Predicted effects of edits to a minibinder against bacterial thioredoxin

The target is a bacterial thioredoxin: MATVAVTKDNFEELIDHNDVVVLDFWAPWCGPCRSFAPIFEAASEQHPDVVFGKVNTDEERELAGTFQIRSIPTLTLFRQKIILFSQPGTLPAADLQDVLEKAKALDMEEVRREVAAQKAQKAQKAQEPDAPPAE

The starting minibinder is the first working design: DPDKEAQSFIRKMLRNGKSMSKSELIKEFKRAVKKGKLPAKNKKQRRSNFIFFFLFLNAVKRDDDDDDAEDFWEFLQ

Modelled complex:
């Protein structure tokens, strides 16, 4: 399966309609991004149930800013709209495979339950949590 | 999944650590591994436990902007 270009115009639709979305934040001038690209592409062929999106940070500064991307490449994985993984740098193919398999196996009902419990405890302590990067 | 026992321990650690920071939870996880509370028969199972913990931790501690996440990935290798 080919990767898809992700922009501010299609980002929300992709997240809303797909269980797992993984984003590669890159730029044309970035050497390490070129080295990572074939690893990302090969993974897209091995995981047809996952959307592999590429975000050109030169063209999508607002989207990159929303996710506080400070260096490239950065890999960010969403499952059911929740960020499970966001790391700068490249990953070996075996590590990317392991992350994807574990993300698909995670019990998201339990994750959501625990996220809610964290929010409830923060509300009891203080009024204002730090603003989330996306919502 | 053969990792169910380790996952149960990790879920319990996260539930009991609601007041703990991301950094404190990473330290607690590393301590639990060192004490043998998350036994792994091989390198693959050890990696699986780390990745499960890290993904779950990222979801529940999303607002923490601690830099320990980079150190955790170095620990994974």
């Amino acid at each position: 399966m080919a990767t898809v270009a992700v922009t501010k115009d299609n980002f929300e639709e992709l997240i809303d309609h797909n269980d797992v979305v993984v984003l590669d934040f890159w730029a044309p001038w970035c050497g390490p991004c070129r080295s990572f690209a074939p690893i990302f592409e090969a993974a897209s062929e091995q995981h047809p149930d996952v959307v592999f999106g590429k975000v050109n940070t030169d063209e999508e500064r607002e989207l990159a800013g929303t996710f506080q991307i400070r260096s490239i490449p950065t890999l960010t994985l969403f499952r059911q709209k929740i960020i499970l993984f966001s790391q700068p740098g490249t990953l070996p193919a075996a590590d990317l495979q392991d992350v994807l398999e574990k993300a698909k196996a995670l019990d998201m009902e339990e994750v959501r339950r625990e996220v809610a419990a964290q929010k409830a405890q923060k509300a009891q302590k203080a009024q204002e949590p730090d603003a989330p990067p996306a919502e | 999944d053969p990792d169910k026992e380790a996952q149960s321990f990790i879920r319990k650690m996260l539930r009991n650590g609601k007041s703990m920071s991301k950094s404190e939870l990473i330290k607690e996880f590393k301590r639990a591994v060192k004490k043998g509370k998350l036994p792994a028969k091989n390198k693959k199972q050890r990696r699986s436990n780390f990745i499960f913990f890290f993904l779950f931790l990222n979801a529940v501690k999303r607002d923490d902007d601690d830099d320990d996440a980079e150190d955790f990935w170095e620990f994974l290798q």

All structures here are computer models, and effects on binding are predicted from them rather than measured.

1. For this binder, asparagine in place of Val60 with serine in place of Ala69 is predicted to hinder binding. Val60, on the binder's third helix, rests against target Glu114 and Gln118, whereas asparagine only grazes them. Position 69, on the fourth helix, hardly reaches target Gln87 in either form. Lost nonpolar packing at position 60 is the likelier cause, and neither edit is kept.

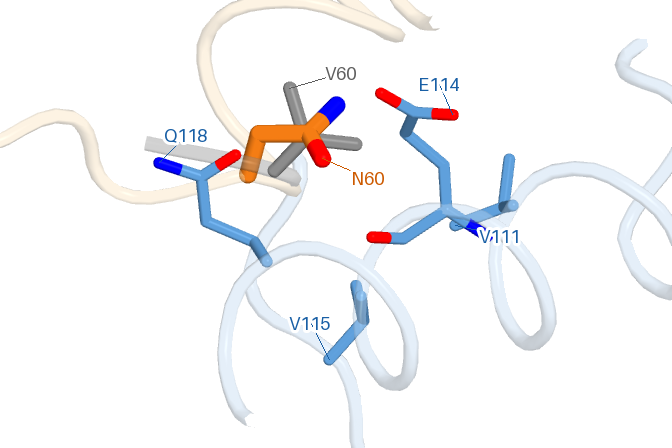
Asparagine in place of Val60 near target Glu114, Val115 and Gln118, with the old side chain gray, the new one orange and target residues blue. Only one of the repeated predictions is pictured each time, with dashes for its possible hydrogen bonds; some don't hold up in repeat predictions, and the text doesn't count them.

2. Threonine in place of Ala59 with isoleucine in place of Arg62 greatly weakens predicted binding. Ala59, on the third helix, lightly touches target Ile82, Ile83, Leu84, Val111 and Val115, while binder loop residue Arg62 has no stable contact. The candidate cannot be placed reliably on the target, so crowding by the larger, more polar threonine is only a conjecture. Both edits are dropped.

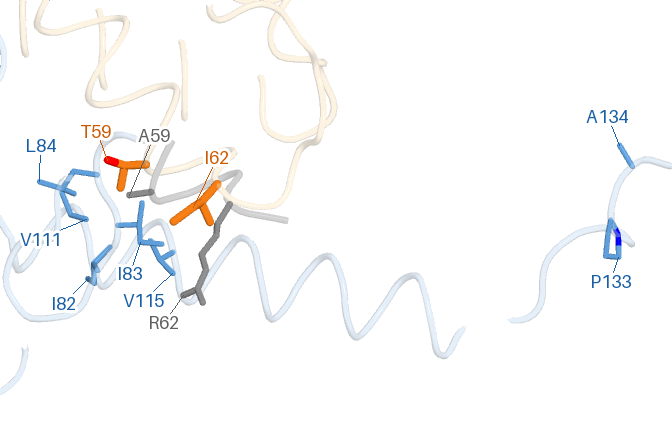
Threonine in place of Ala59 and isoleucine in place of Arg62, with target Ile82, Ile83, Leu84, Val111 and Val115.

3. With aspartate in place of Ser19 and arginine in place of Glu70, the binder is predicted to bind more strongly. Its loop residue Ser19 only brushes target Gln121, but aspartate forms a salt bridge with target Lys125. Arg70, on the fourth helix, makes just a marginal contact with target Gln87, so the new charge pair is the more plausible benefit. Both edits enter the working design.

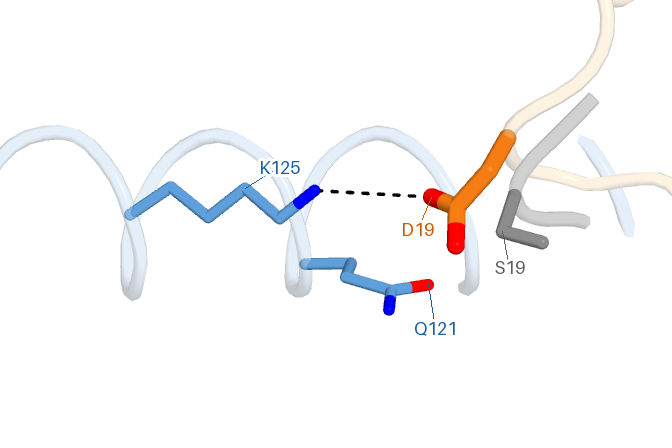
Aspartate in place of Ser19, with target Gln121 and Lys125.

4. Tyrosine in place of Phe54 with leucine in place of Phe56 is expected to hinder binding. Both sit on the third helix. Either ring at position 54 lies against target Phe85, but the smaller Leu56 loses target Glu110 while retaining Val111 and Glu114. Binder Gln7 also loses its contacts with target Ala105, Leu106 and Asp107. Reduced bulk at position 56 may be responsible, and the candidate is set aside.

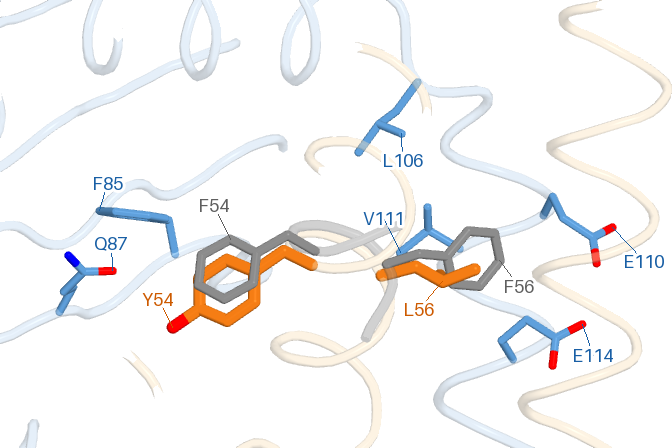
Leucine in place of Phe56 and tyrosine in place of Phe54, with target Phe85, Glu110, Val111 and Glu114.

5. Isoleucine in place of both Leu55 and Trp73 has essentially no effect on predicted binding. On the third helix, Ile55 keeps target Leu84, Phe85 and Lys102 and trades Ala103 for Leu106. On the fourth, position 73 exchanges target Phe85, Gln87 and Val99 for Leu91. New hydrogen bonds from binder Asp71 and Phe72 to target Gln87 may offset the losses. The working design is unchanged.

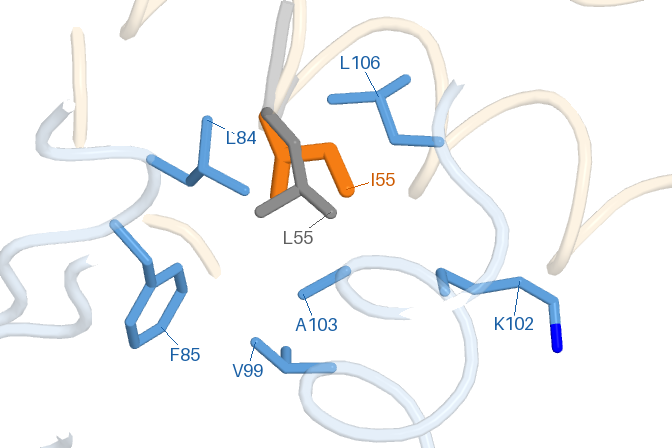
Isoleucine in place of Leu55, with target Leu84, Phe85, Lys102, Ala103 and Leu106.

6. With asparagine in place of Arg47 and tyrosine in place of Gln77, the binder is predicted to bind more weakly. Arg47, on the third helix, forms salt bridges with target Asp95 and Asp98, which the short, neutral asparagine cannot replace. The binder's last residue also loses its hydrogen bond to target Asp95. Both edits remove partners from one acidic patch, so either could contribute, and neither is retained.

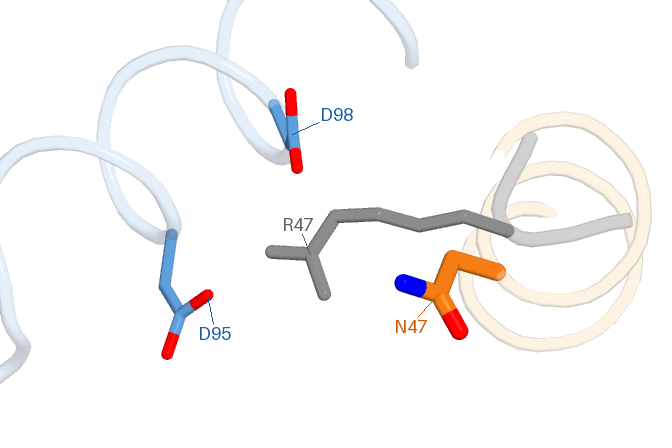
Asparagine in place of Arg47, with target Asp95 and Asp98.

7. For this binder, isoleucine in place of Phe52 with histidine in place of Arg62 is modelled as binding-neutral. Phe52, on the third helix, covers target Lys102, Ala105 and Leu106, a surface that isoleucine only skims. Histidine preserves the contact that Arg62 now makes with target Ile83. Gains elsewhere, including a salt bridge from binder Asp3 to target Lys102, may compensate. The edits are not adopted.

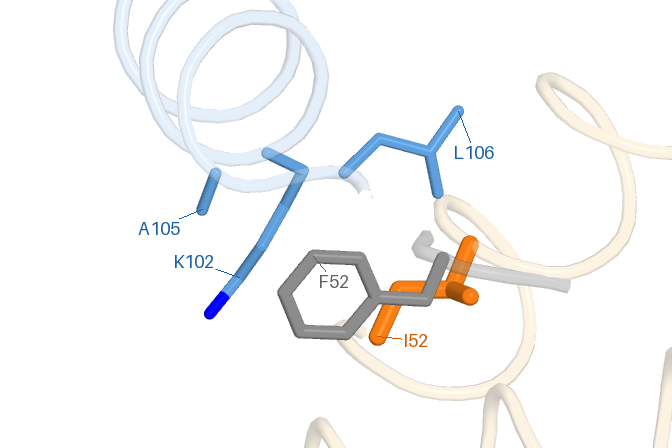
Isoleucine in place of Phe52, with target Lys102, Ala105 and Leu106.

8. Arginine in place of Lys18 with glutamine in place of Asp66 improves predicted binding. Both are loop positions. Lys18 contacts only target Gln121, while arginine adds packing against target Gln118 and a salt bridge with Glu114, although binder Arg15 loses its own bridge to that residue. Position 66 has no stable contact in either form. Arginine's longer reach may help, as may removing a negative charge from a binder facing an acidic target. Both edits are carried forward.

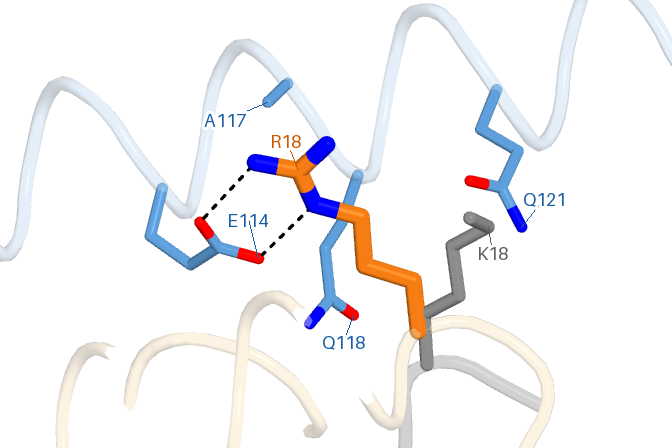
Arginine in place of Lys18, with target Glu114, Gln118 and Gln121.

9. With arginine in place of Lys12 and lysine in place of Arg15, the binder is expected to bind about as strongly as before. On the first helix, position 12 still has no lasting target contact and position 15 still only grazes target Glu114. Both swaps conserve charge at peripheral sites, which probably explains the tolerance. The working design stands.

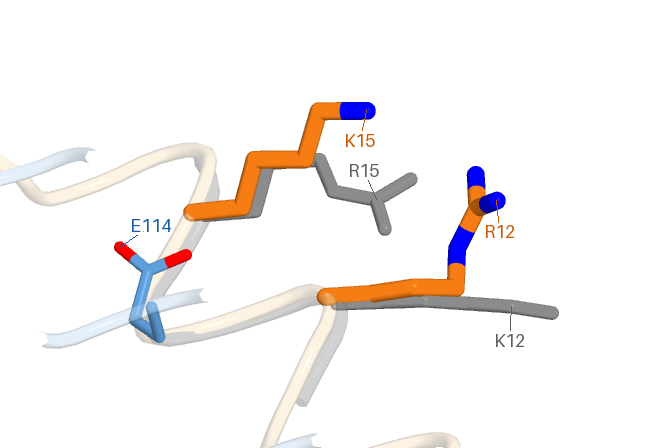
Lysine in place of Arg15 and arginine in place of Lys12, with target Glu114.

10. Tyrosine in place of Phe29 with aspartate in place of Gln66 is predicted to hinder binding. Neither position 29, on the second helix, nor position 66 engages the target before or after, so direct contacts do not explain the result. Binder Gln7 does lose its packing against target Leu106 and its hydrogen bonds to the backbone of Ala105 and Asp107. A shift in the fold or the restored negative charge could be involved. Both edits are discarded.

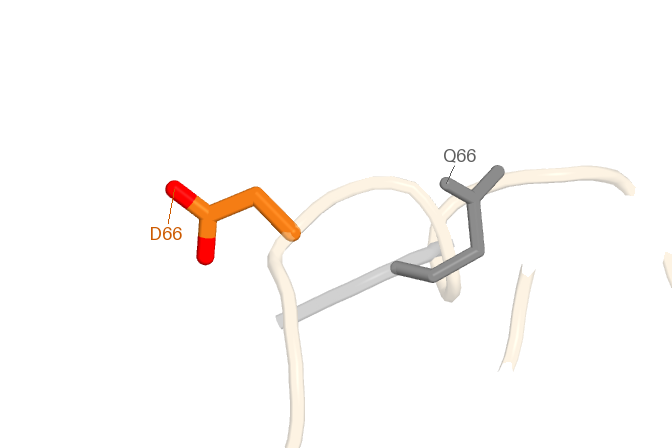
Aspartate in place of Gln66, with no target residue close enough to be drawn.

11. Tyrosine in place of Arg15 with valine in place of Phe56 sharply weakens computed binding. Position 15 remains at the fringe of target Glu114. Phe56 lies across target Glu110, Val111 and Glu114, whereas valine scarcely reaches Leu106 and Glu114, and the contacts of binder Gln7 disappear again. Together with candidate 4, this suggests a growing penalty as side chain 56 shrinks, though neither candidate isolates that edit. The working design is unchanged.

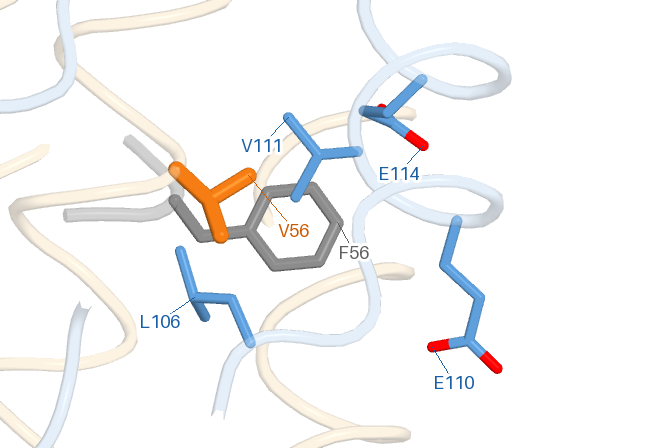
Valine in place of Phe56, with target Leu106, Glu110, Val111 and Glu114.

12. With histidine in place of Phe54 and glutamate in place of Asp64, predicted binding is about as strong as before. Histidine lies against target Phe85 as phenylalanine does, suggesting that a more polar ring suffices. Binder loop position 64 stays acidic and without a stable partner. A salt bridge appears between binder Asp63 and target Lys122 with no evident net benefit, and neither edit is kept.

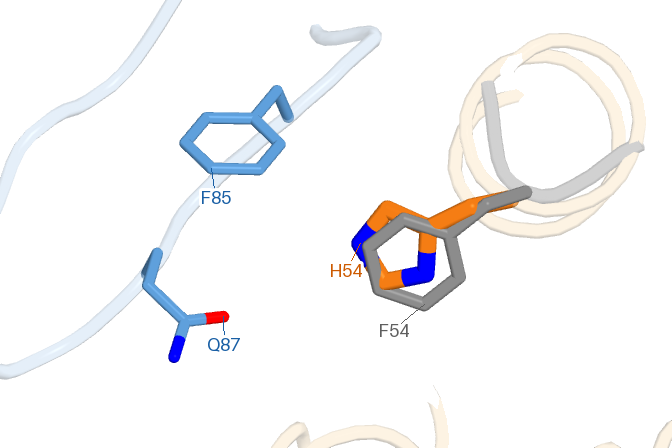
Histidine in place of Phe54, with target Phe85 and Gln87.

13. For this binder, tyrosine in place of Phe52 with histidine in place of Phe54 is computed to be binding-neutral. Tyr52 preserves the ring's packing against target Lys102, Ala105 and Leu106. His54 this time gives up target Phe85 for a hydrogen bond to Gln87, apparently an even exchange. The candidate is not carried forward.

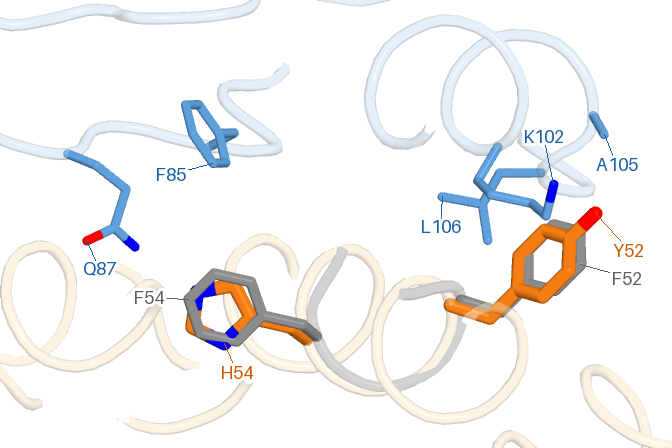
Tyrosine in place of Phe52 and histidine in place of Phe54, with target Phe85, Gln87, Lys102 and Leu106.

14. Isoleucine in place of Phe9 with histidine in place of Phe54 has no appreciable effect on modelled binding. Position 9, on the first helix, stays hydrophobic and makes no consistent target contact, while His54 maintains the packing against target Phe85. The preserved contacts fit the outcome, and the working design stays as it is.

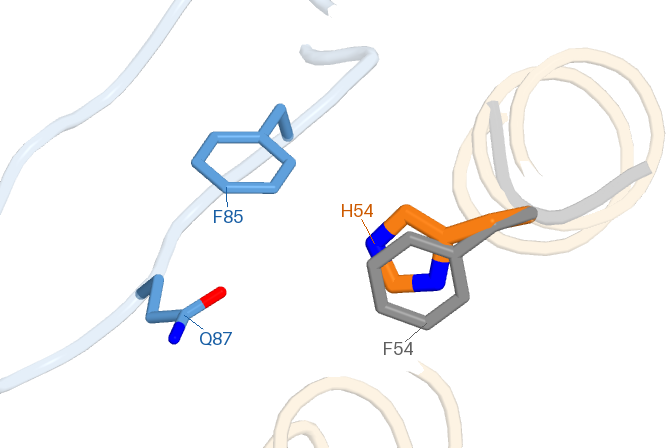
Histidine in place of Phe54, shown beside target Phe85 and Gln87.

15. With isoleucine in place of Ala59 and glutamate in place of Lys61, the binder is predicted to bind far more weakly. Ile59 presses against target Leu84 and Val111, which alanine only brushes, and binder Leu55 loses its contact with that same leucine. Loop position 61 swaps a hydrogen bond to target Gln118 for a salt bridge with Lys122, and binder Arg18 and Asp19 also lose contacts. As in candidate 2, extra bulk at position 59 may displace its neighbors, although the charge reversal could contribute. Both edits are rejected.

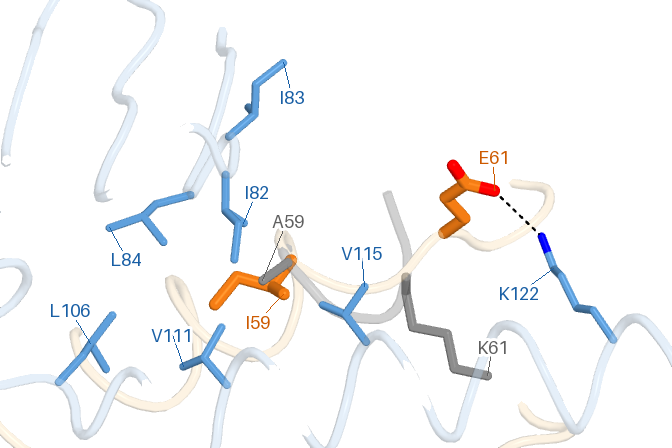
Isoleucine in place of Ala59 and glutamate in place of Lys61, with target Leu84, Val111 and Lys122.

16. Serine in place of Ile51 with methionine in place of Ala69 is expected to hinder binding. On the third helix, Ser51 retains target Asp98 and Lys102, adding a hydrogen bond to Asp98 and contact with Val99, so its partners alone do not explain the decline. Met69 loses alanine's packing and backbone hydrogen bond with target Gln87. That loss, or serine's smaller nonpolar surface, may be the cause. Neither edit is retained.

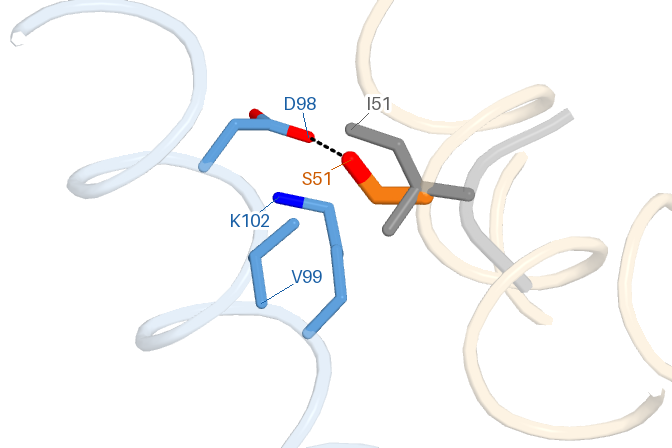
Serine in place of Ile51, with target Asp98, Val99 and Lys102.

17. Alanine in place of Ser48 with threonine in place of Leu55 greatly weakens predicted binding. Ala48, on the third helix, lacks serine's hydrogen bond to target Lys102. Leu55 nestles among target Leu84, Phe85, Lys102 and Ala103, whereas threonine makes only glancing contact with Leu84 and Leu106. Binder Gln7 also disengages. Since candidate 5 tolerates isoleucine, lost hydrophobic bulk at position 55 seems a likelier cause than branching, though the edit at position 48 may share responsibility. The candidate is dropped.

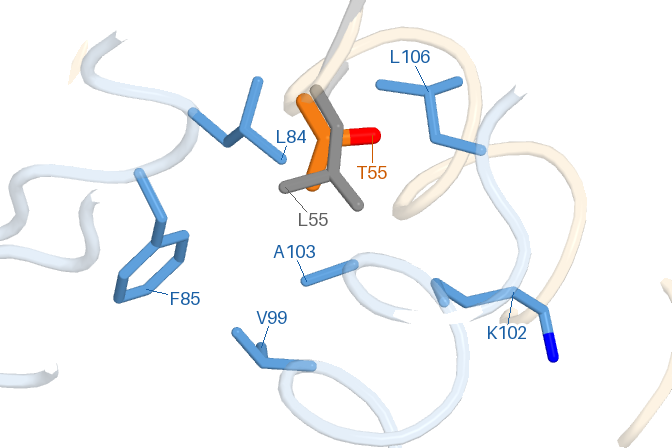
Threonine in place of Leu55, with target Leu84, Phe85, Lys102, Ala103 and Leu106.

18. With tyrosine in place of both Phe52 and Phe54, the binder is predicted to bind about as strongly as before. Tyr52 keeps target Lys102, Ala105 and Leu106, and Tyr54 keeps target Phe85, so both sites appear to have room for a hydroxyl group. This points further to Leu56 as the source of the loss in candidate 4. The edits are not adopted.

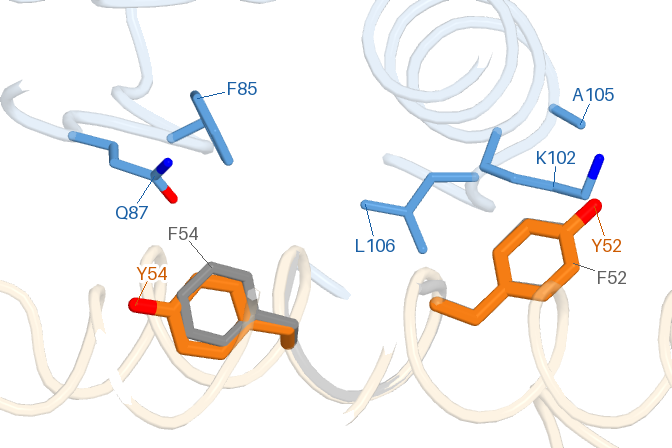
Tyrosine in place of Phe52 and Phe54, with target Phe85, Lys102, Ala105 and Leu106.

The best design overall is candidate 8, which carries Arg18, Asp19, Gln66 and Arg70. Its interface is modelled with confidence, and it is predicted to bind more strongly than the starting design.

Final sequence: DPDKEAQSFIRKMLRNGRDMSKSELIKEFKRAVKKGKLPAKNKKQRRSNFIFFFLFLNAVKRDDDQDDARDFWEFLQ

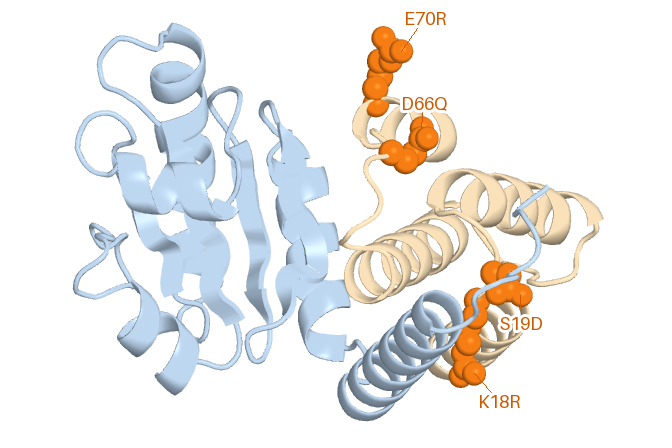
The whole final complex, with the target pale blue, the binder pale orange and side chains that differ from the start as orange spheres.

Because every candidate pairs two edits, preferences at single positions remain inferences. The predictions favor a binder whose third helix carries the interface, with leucine or isoleucine at position 55 against target Leu84 and Phe85, phenylalanine at 56 over target Val111, a small alanine at 59 and a nonpolar valine at 60. They also favor retaining binder Ile51 and Ala69. Binder position 52 accepts phenylalanine, tyrosine or isoleucine, and position 54 accepts phenylalanine, tyrosine or histidine.

Around this core, the predictions favor complementary charges: binder Arg47 with target Asp95 and Asp98, binder Arg18 with target Glu114, and binder Asp19 with target Lys125. They also favor keeping the hydrogen bonds from binder Gln7, Ser48 and Lys61, and possibly a neutral residue at 66. The edits they disfavor most are those that enlarge binder position 59, shrink position 56 or make position 55 small and polar.